# Fitting a nanobody to archaeal ribosomal protein L14e

A site that mixes hydrophobic and charged groups poses a chemical problem. Covering nonpolar surface releases water favorably, whereas burying a charge is costly unless a partner is well placed to meet it. The site on our target, the archaeal 50S ribosomal protein L14e, was such a mixture, with leucines, prolines and tyrosines lying among arginine and aspartate side chains.

Target sequence: MARLYDVGRCCVILRGRRTGKKAVVVDIIDQNFVLITGPPEITGVKRRRMNIDHLLPLNIKLNISKGASDEDVAKVIREQKLEDFFKEQVRIPREYL

Starting nanobody: EVQLVESGGGLVQPGGSLRLSCAASGRTSRLRVMGWFRQAPGQEREFVALIYRLNGITDYSDSAKGRFTISRDNAKNTVYLQMNSLKPEDTGVYFCAAGKRLDSGNNYWGQGTQVTVSS

This is the structural model for those sequences.
């Protein structure tokens, strides 16, 4: 199942006060955990480890390298014309959480 | 407390088509993903396809790509597997699975529906 959560994968967060905010997978830690960033200057989401159970994958993948910095991720988001997409928060039904 | 009921299996000639259905009932609101696995006699159960309920993103095994299509009807808590260009090697019992992730040990499973591809 981790096959969808590769580096560059865009996701929607499904847990906590950040529910509905978007983030990007920047590294794979193990079969359950990945490293994500919003980055904070785009979505307000800080770089953090996250269980893939709390991420909904999207059909968008950024062209970034493993471990890309928040600045590099923000640059790629803008180059791929996705800044507005990333800033828009997704409504998640309560039962899904 | 989730039950999965498969239907649509049967006997079909090579090159033929079948459409499998899986209806989920019970406490289904927390199911994130539904999908299909299959098992031939003497083989391990293998992944076929999945679909995420919320956004409809799908994934397929290499053997299913281009021939099978998974879809959903969230109002009916049902997923479908359209199987085209069927081959004898597609023969097996097809199991519906549902859960948070489709890992082999932590899913709800249906009882299976037999698909036989034979002349």
């Amino acid at each position: 199942m981790a096959r969808l959560y590769d580096v560059g994968r865009c996701c929607v967060i499904l847990r906590g006060r950040r529910t509905g905010k978007k983030a990007v997978v920047v590294d794979i830690i193990d079969q359950n955990f990945v490293l994500i960033t919003g980055p904070p200057e785009i979505t307000g989401v800080k770089r953090r480890r996250m269980n893939i159970d709390h991420l909904l994958p999207l059909n968008i993948k950024l062209n970034i390298s493993k471990g890309a910095s928040d600045e590099d991720v923000a640059k790629v988001i803008r180059e791929q014309k996705l800044e507005d997409f990333f800033k828009e928060q997704v409504r998640i039904p309560r039962e899904y959480l | 407390e989730v039950q999965l009921v498969e239907s649509g299996g049967g006997l079909v000639q090579p090159g033929g088509s079948l459409r499998l259905s899986c209806a989920a009932s019970g406490r289904t609101s927390r199911l994130r993903v539904m999908g299909w696995f299959r098992q031939a006699p003497g083989q391990e159960r293998e992944f076929v396809a999945l679909i995420y309920r919320l956004n409809g993103i799908t994934d397929y095994s290499d053997s299913a790509k281009g021939r099978f299509t998974i879809s959903r009807d969230n109002a009916k808590n049902t997923v479908y597997l359209q199987m085209n260009s069927l081959k004898p090697e597609d023969t097996g019992v097809y199991f519906c699975a549902a859960g948070k992730r489709l890992d082999s040990g932590n899913n709800y499973w249906g009882q299976g529906t037999q698909v036989t591809v034979s002349s």

Every structure and outcome below reflects how a predictive model saw the interface, and none was measured in a laboratory. Residues are numbered sequentially along each chain, not by an antibody scheme. All mutations were in the binder, and each round was made on, and compared with, the best design so far, called the baseline.

## Round 1

R101V changed a CDR3 arginine that formed a salt bridge with target D53, hydrogen-bonded to target N32 and lay against target M1 and I52. The prediction: a far better binder, which became the baseline.

The valine nestled against target Y5 and I52. A compact hydrophobic group probably suited this spot better than a long, charged one, whose polar bonds may not have repaid the cost of shedding water.

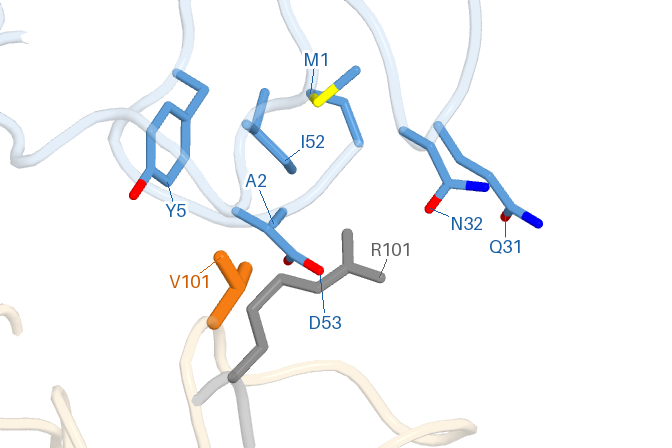
R101V is shown with the old side chain in gray, the new one in orange, and target residues including Y5, I52 and D53 in blue. Only one of the repeated predictions is pictured each time, with dashes for its possible hydrogen bonds; some don't hold up in repeat predictions, and the text doesn't count them.

## Round 2

I57F and D59F both altered CDR2, where the isoleucine touched target L58 and N59, and the aspartate paired with target R3 and touched target L4. In this mutant, predicted binding was enhanced, and both changes were carried forward.

Binder F57 spanned target L4, R9, P57, L58 and N59, while binder F59 gave up the salt bridge and covered target A2 and L4. Broader packing plausibly explained the gain, although this round could not divide the credit.

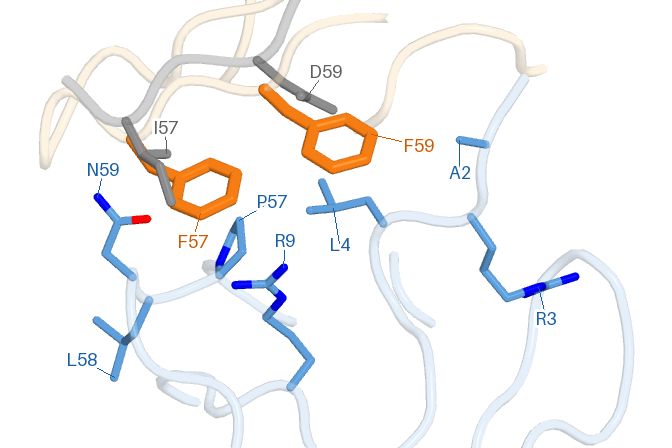
I57F and D59F are shown among target R3, L4, R9, P57, L58 and N59.

## Round 3

R32K came with F57Y. In CDR1, binder R32 touched target L14 and hydrogen-bonded to the backbone of target D53 and Y96, while binder F57 covered the patch around target P57. When both entered the baseline, predicted binding was greatly weakened.

No reliable bound arrangement emerged. Lysine offers less hydrogen-bonding range than arginine, and tyrosine brings a hydroxyl that needs accommodating, so either could have been responsible.

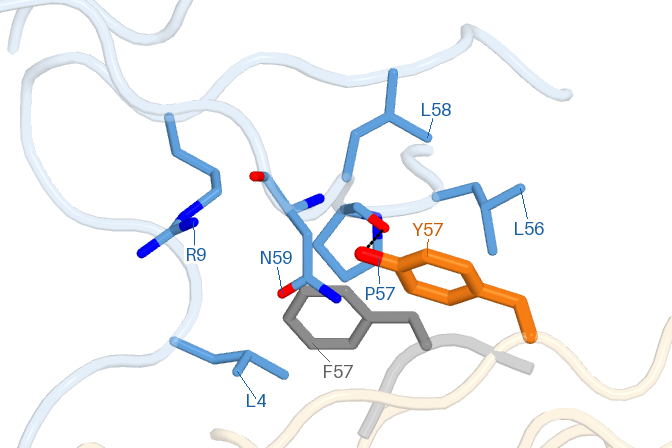
F57Y is shown beside target L4, R9, P57, L58 and N59.

## Round 4

R53F and L54I changed CDR2 neighbors that both touched target Y96, the leucine also meeting target L56 and P93. Were the binder to take on this pair, the expected result would be a large loss of binding.

Both replacements kept those partners, and the isoleucine added target I92, though binder F57 lost target R9. These small differences did not readily explain so large a drop.

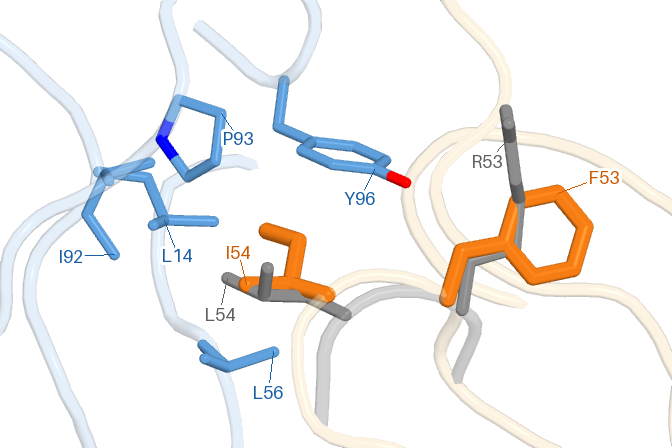
R53F and L54I are shown near target L56, I92, P93 and Y96.

## Round 5

S29L replaced a CDR1 serine that grazed target E95, and F59D removed the ring lying on target A2 and L4. The computed outcome: no real change in binding, so the baseline stayed.

The leucine only brushed target E95, and the aspartate only brushed target L4. Unless the mutations offset each other, the ring at binder position 59 was dispensable, which hinted that I57F had mattered more in round 2.

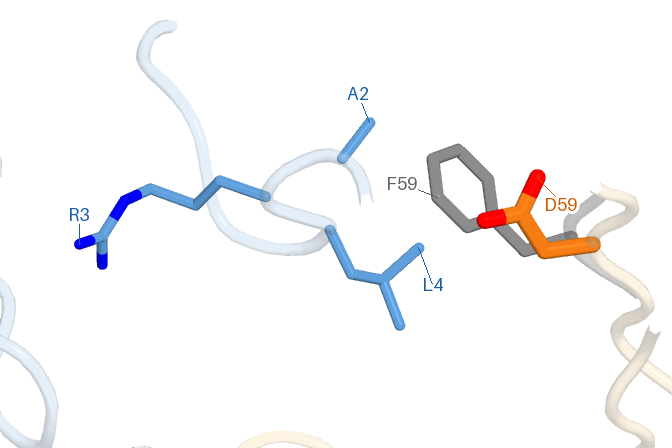
F59D is shown with target A2, R3 and L4.

## Round 6

F59M replaced the same ring over target A2 and L4, while L102E changed a CDR3 leucine in faint contact with target M1. This mutant's predicted binding was sharply diminished.

The methionine met target L4 and Y5, the glutamate found no steady partner, and binder V101 lost target I52. An unpaired charge may have disturbed CDR3, but the methionine could not be cleared of blame.

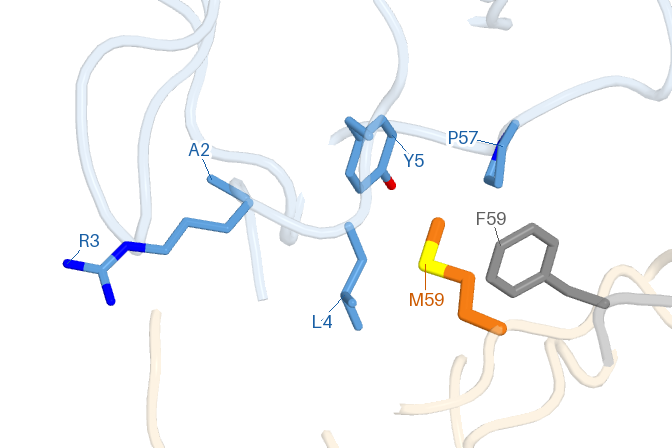
F59M is shown next to target A2, R3, L4 and Y5.

## Round 7

Y52F and R53Y were made in CDR2. Binder Y52 hydrogen-bonded to target Y5 and rested on target L56 and P57, while binder R53 leaned on target Y96. With both introduced, modelled binding was left essentially unchanged, and neither was kept.

The phenylalanine lost the hydrogen bond but touched target L4, L56 and P57, and the new tyrosine still met target Y96. Preserved packing apparently sufficed.

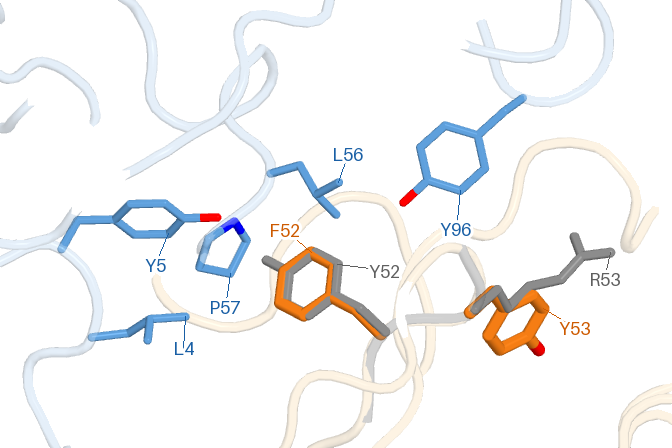
Y52F and R53Y are shown with target Y5, L56, P57 and Y96.

## Round 8

Y52F alone removed the hydroxyl that bonded to target Y5. Were the binder to adopt it, no appreciable change in binding would be expected, so the baseline stood.

The ring again lay on target L4, L56 and P57. This single mutation suggested that the hydrogen bond was worth little on balance, as often happens when water can satisfy the same groups.

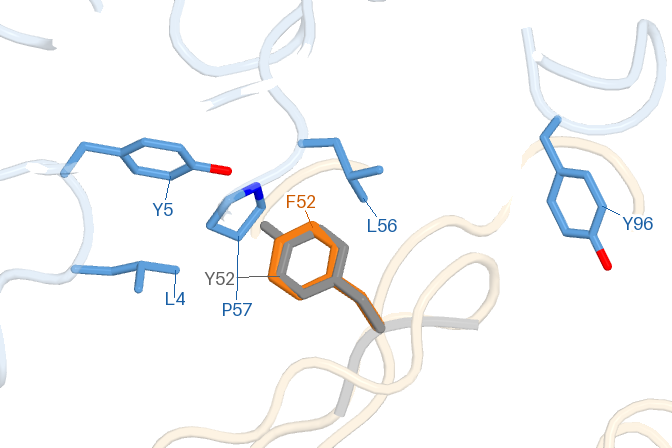
Y52F is shown beside target L4, Y5, L56 and P57.

## Round 9

Y52F, removing the bond to target Y5, was joined by F57V, which shrank the side chain spanning target L4, R9, P57, L58 and N59. The prediction: a much worse binder.

Binder F52 packed as in round 8, but the valine reached only target N59. Binder F59 picked up target R9 and P57 while leaving target A2. Since Y52F alone was neutral, losing the large ring at position 57 was the likely cause.

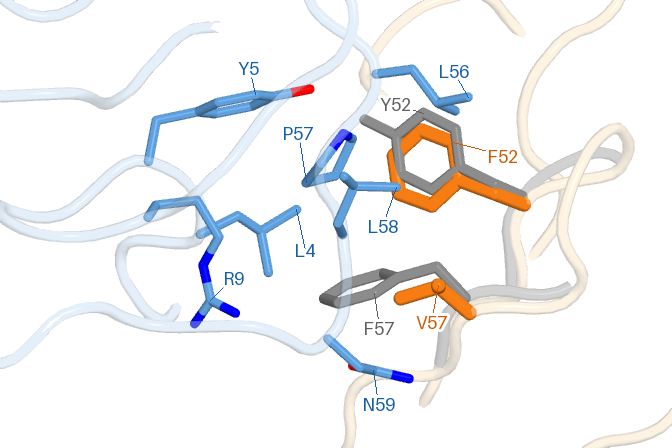
Y52F and F57V are shown among target Y5, R9, L56, P57 and N59.

## Round 10

Y52W and L54F enlarged two CDR2 residues, the first touching target Y5, L56 and P57, the second target L56, P93 and Y96. In the double mutant, computed binding was severely diminished.

The binder shifted, placing the tryptophan on target V12, L56 and L58 and the phenylalanine on target V90, I92, P93 and Y96. Binder N55 lost its hydrogen bond to the backbone of target P57. The combined bulk was probably too much for the original fit.

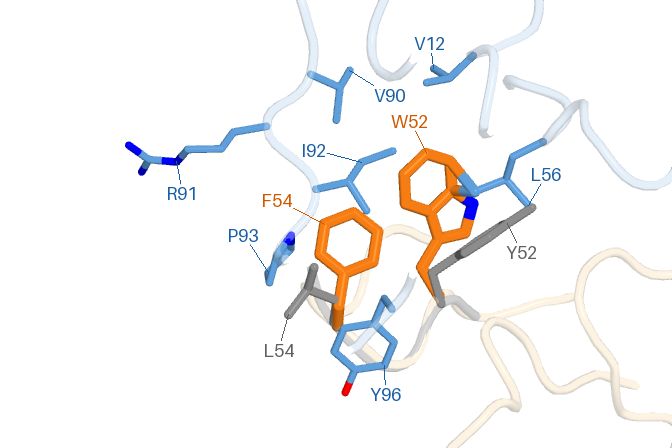
Y52W and L54F are shown near target V12, L56, I92 and Y96, with the old binder laid onto the new pose.

## Round 11

N55Q lengthened the CDR2 asparagine that touched target L56 and bonded to the backbone of target P57, and F59Y added a hydroxyl to the ring on target A2 and L4. When these were introduced, predicted binding was greatly weakened.

The glutamine touched target L56 and L58 without that backbone bond, while the tyrosine kept the ring's partners. Hydrogen bonds demand precise geometry, so the extra methylene was a reasonable suspect, though untested alone.

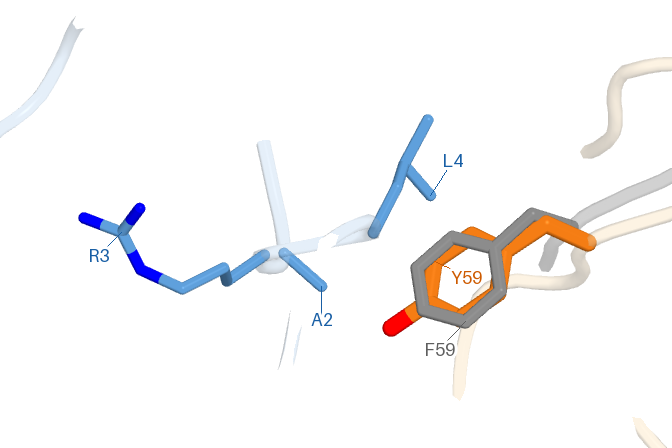
F59Y is shown against target A2, R3 and L4.

## Round 12

R32V removed the arginine holding the backbone of target D53 and Y96, and F57P removed the ring over target P57 and its neighbors. Were the binder to carry both, a major loss of binding would be expected.

The binder could not be placed with confidence. A valine side chain cannot hydrogen-bond, and proline constrains the backbone while covering little surface, so both may have contributed.

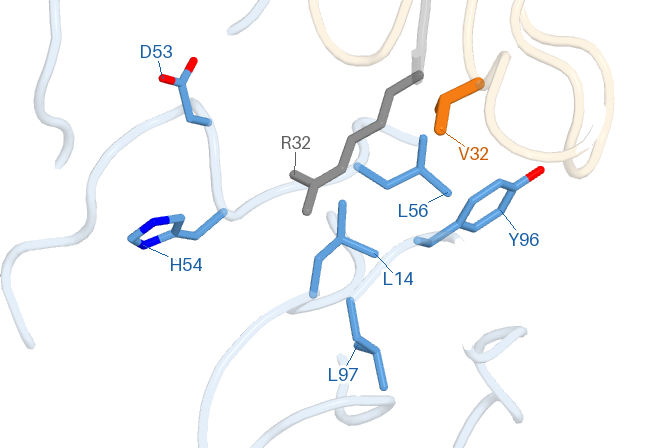
R32V is shown with target L14, D53, H54 and Y96.

## Round 13

R53K changed the arginine resting on target Y96, and F57Y altered the ring reaching from target L4 and R9 to N59. The modelled result: a far worse binder.

The lysine scarcely reached target Y96, the tyrosine retained only target L58, and binder R32 lost its bond to the backbone of target Y96. The hydroxyl may have displaced the ring, although the lysine's share remained unknown.

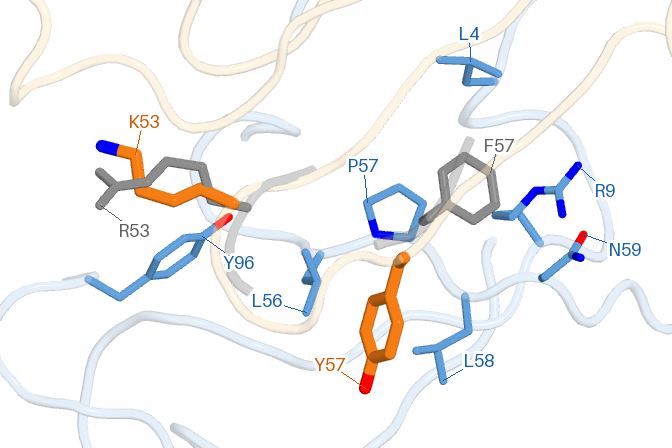
R53K and F57Y are shown near target R9, P57, L58 and Y96.

## Round 14

F57Y, on the same patch around target P57, was paired with V101N, which replaced the CDR3 valine touching target I52 and D53. This mutant's predicted binding was strongly diminished.

The binder moved. The tyrosine hydrogen-bonded to the backbone of target L58 and N59 but left target L4 and R9, and the asparagine bonded to target D53. New polar bonds apparently failed to repay desolvation and disturbed packing.

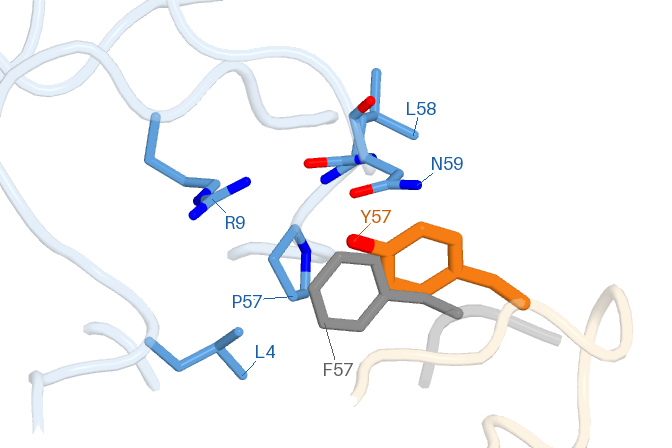
F57Y is shown among target L4, R9, P57, L58 and N59.

## Round 15

F57P replaced the ring covering target P57 and its surroundings, and K100R changed a CDR3 lysine that skimmed target D53. When both entered the baseline, modelled binding was much weakened.

The proline only grazed target L56 and P57, as the arginine did target D53 and L97. Binder R32, L54 and N55 also lost contacts. Proline may have distorted CDR2, but its effect was not isolated.

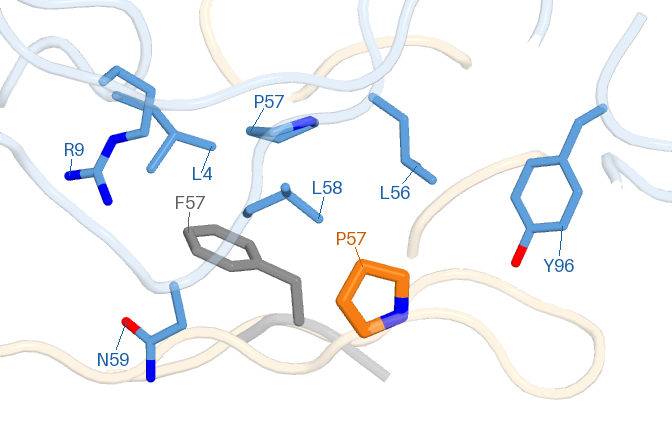
F57P is shown beside target L4, R9, L56, P57 and N59.

## Round 16

R32S shortened the residue that touched target L14 and bonded to the backbone of target D53 and Y96, while F59Y modified the ring on target A2 and L4. Were the binder to take on both, the predicted result would be a large loss of binding.

The serine barely reached target Y96, and the tyrosine kept only target L4. The missing backbone bonds offered a plausible reason, although F59Y had also been part of the loss in round 11.

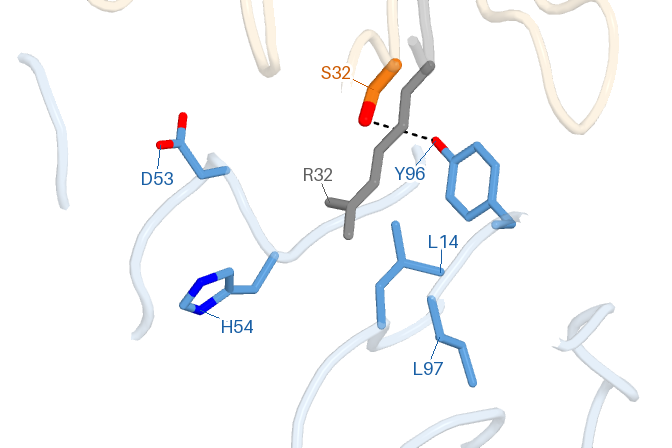
R32S is shown with target L14, D53, Y96 and L97.

## Round 17

Y52F removed the hydroxyl bonded to target Y5, and D103E lengthened a CDR3 aspartate that hardly touched target M1. The prediction: a better binder, and both mutations joined the baseline.

The phenylalanine stayed on target L56 and P57. The glutamate formed a salt bridge with target R3, hydrogen-bonded to the backbone of target L4 and lay against target I52. Because Y52F alone was neutral, the gain most likely came from the longer reach of the acid.

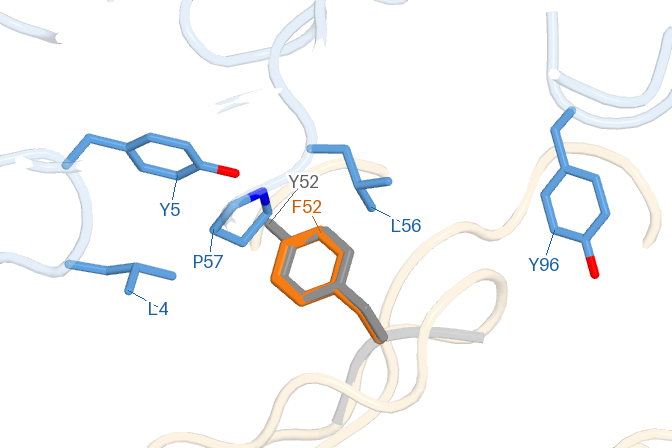
Y52F is shown next to target L4, Y5, L56 and P57.

## The resulting design

The best design overall came from round 17. It carried Y52F, I57F, D59F, R101V and D103E and was predicted to bind far better than the starting nanobody.

Final sequence: EVQLVESGGGLVQPGGSLRLSCAASGRTSRLRVMGWFRQAPGQEREFVALIFRLNGFTFYSDSAKGRFTISRDNAKNTVYLQMNSLKPEDTGVYFCAAGKVLESGNNYWGQGTQVTVSS

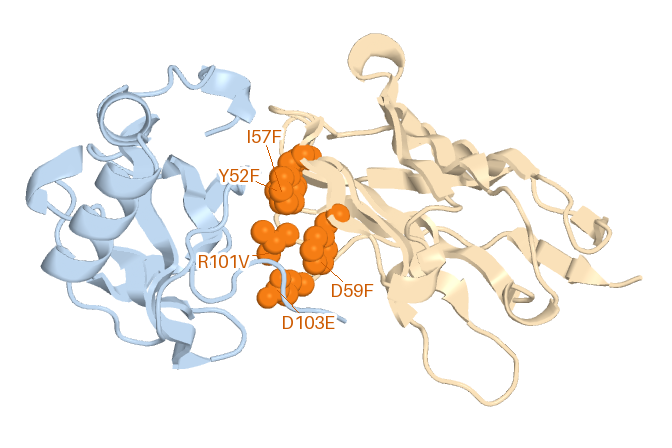
The whole final complex is shown with the target in pale blue, the binder in pale orange, and side chains that differ from the start as orange spheres.

## What this target wants from a binder

The predictions favored hydrophobic packing supported by well-placed polar groups. The clearest preferences in the binder were a compact valine at 101 against target Y5 and I52, a phenylalanine at 57 across the patch around target P57, and a glutamate at 103 long enough to reach target R3.

The best design also kept binder R32 and N55, which hydrogen-bonded to the target backbone, and binder L54, which sat against target L56, P93 and Y96. Every change to these accompanied a large predicted loss, though always alongside another mutation. Binder position 52 accepted tyrosine or phenylalanine, and neither its hydroxyl nor the ring at 59 appeared essential.

The predictions disfavored every design that exchanged binder F57 for tyrosine, valine or proline, as well as enlarging positions 52 and 54 together or combining F59M with an unpartnered acid at 102. Polar bonds alone were a poor guide, since predicted binding rose both when a salt bridge was removed at binder position 101 and when one was gained at 103.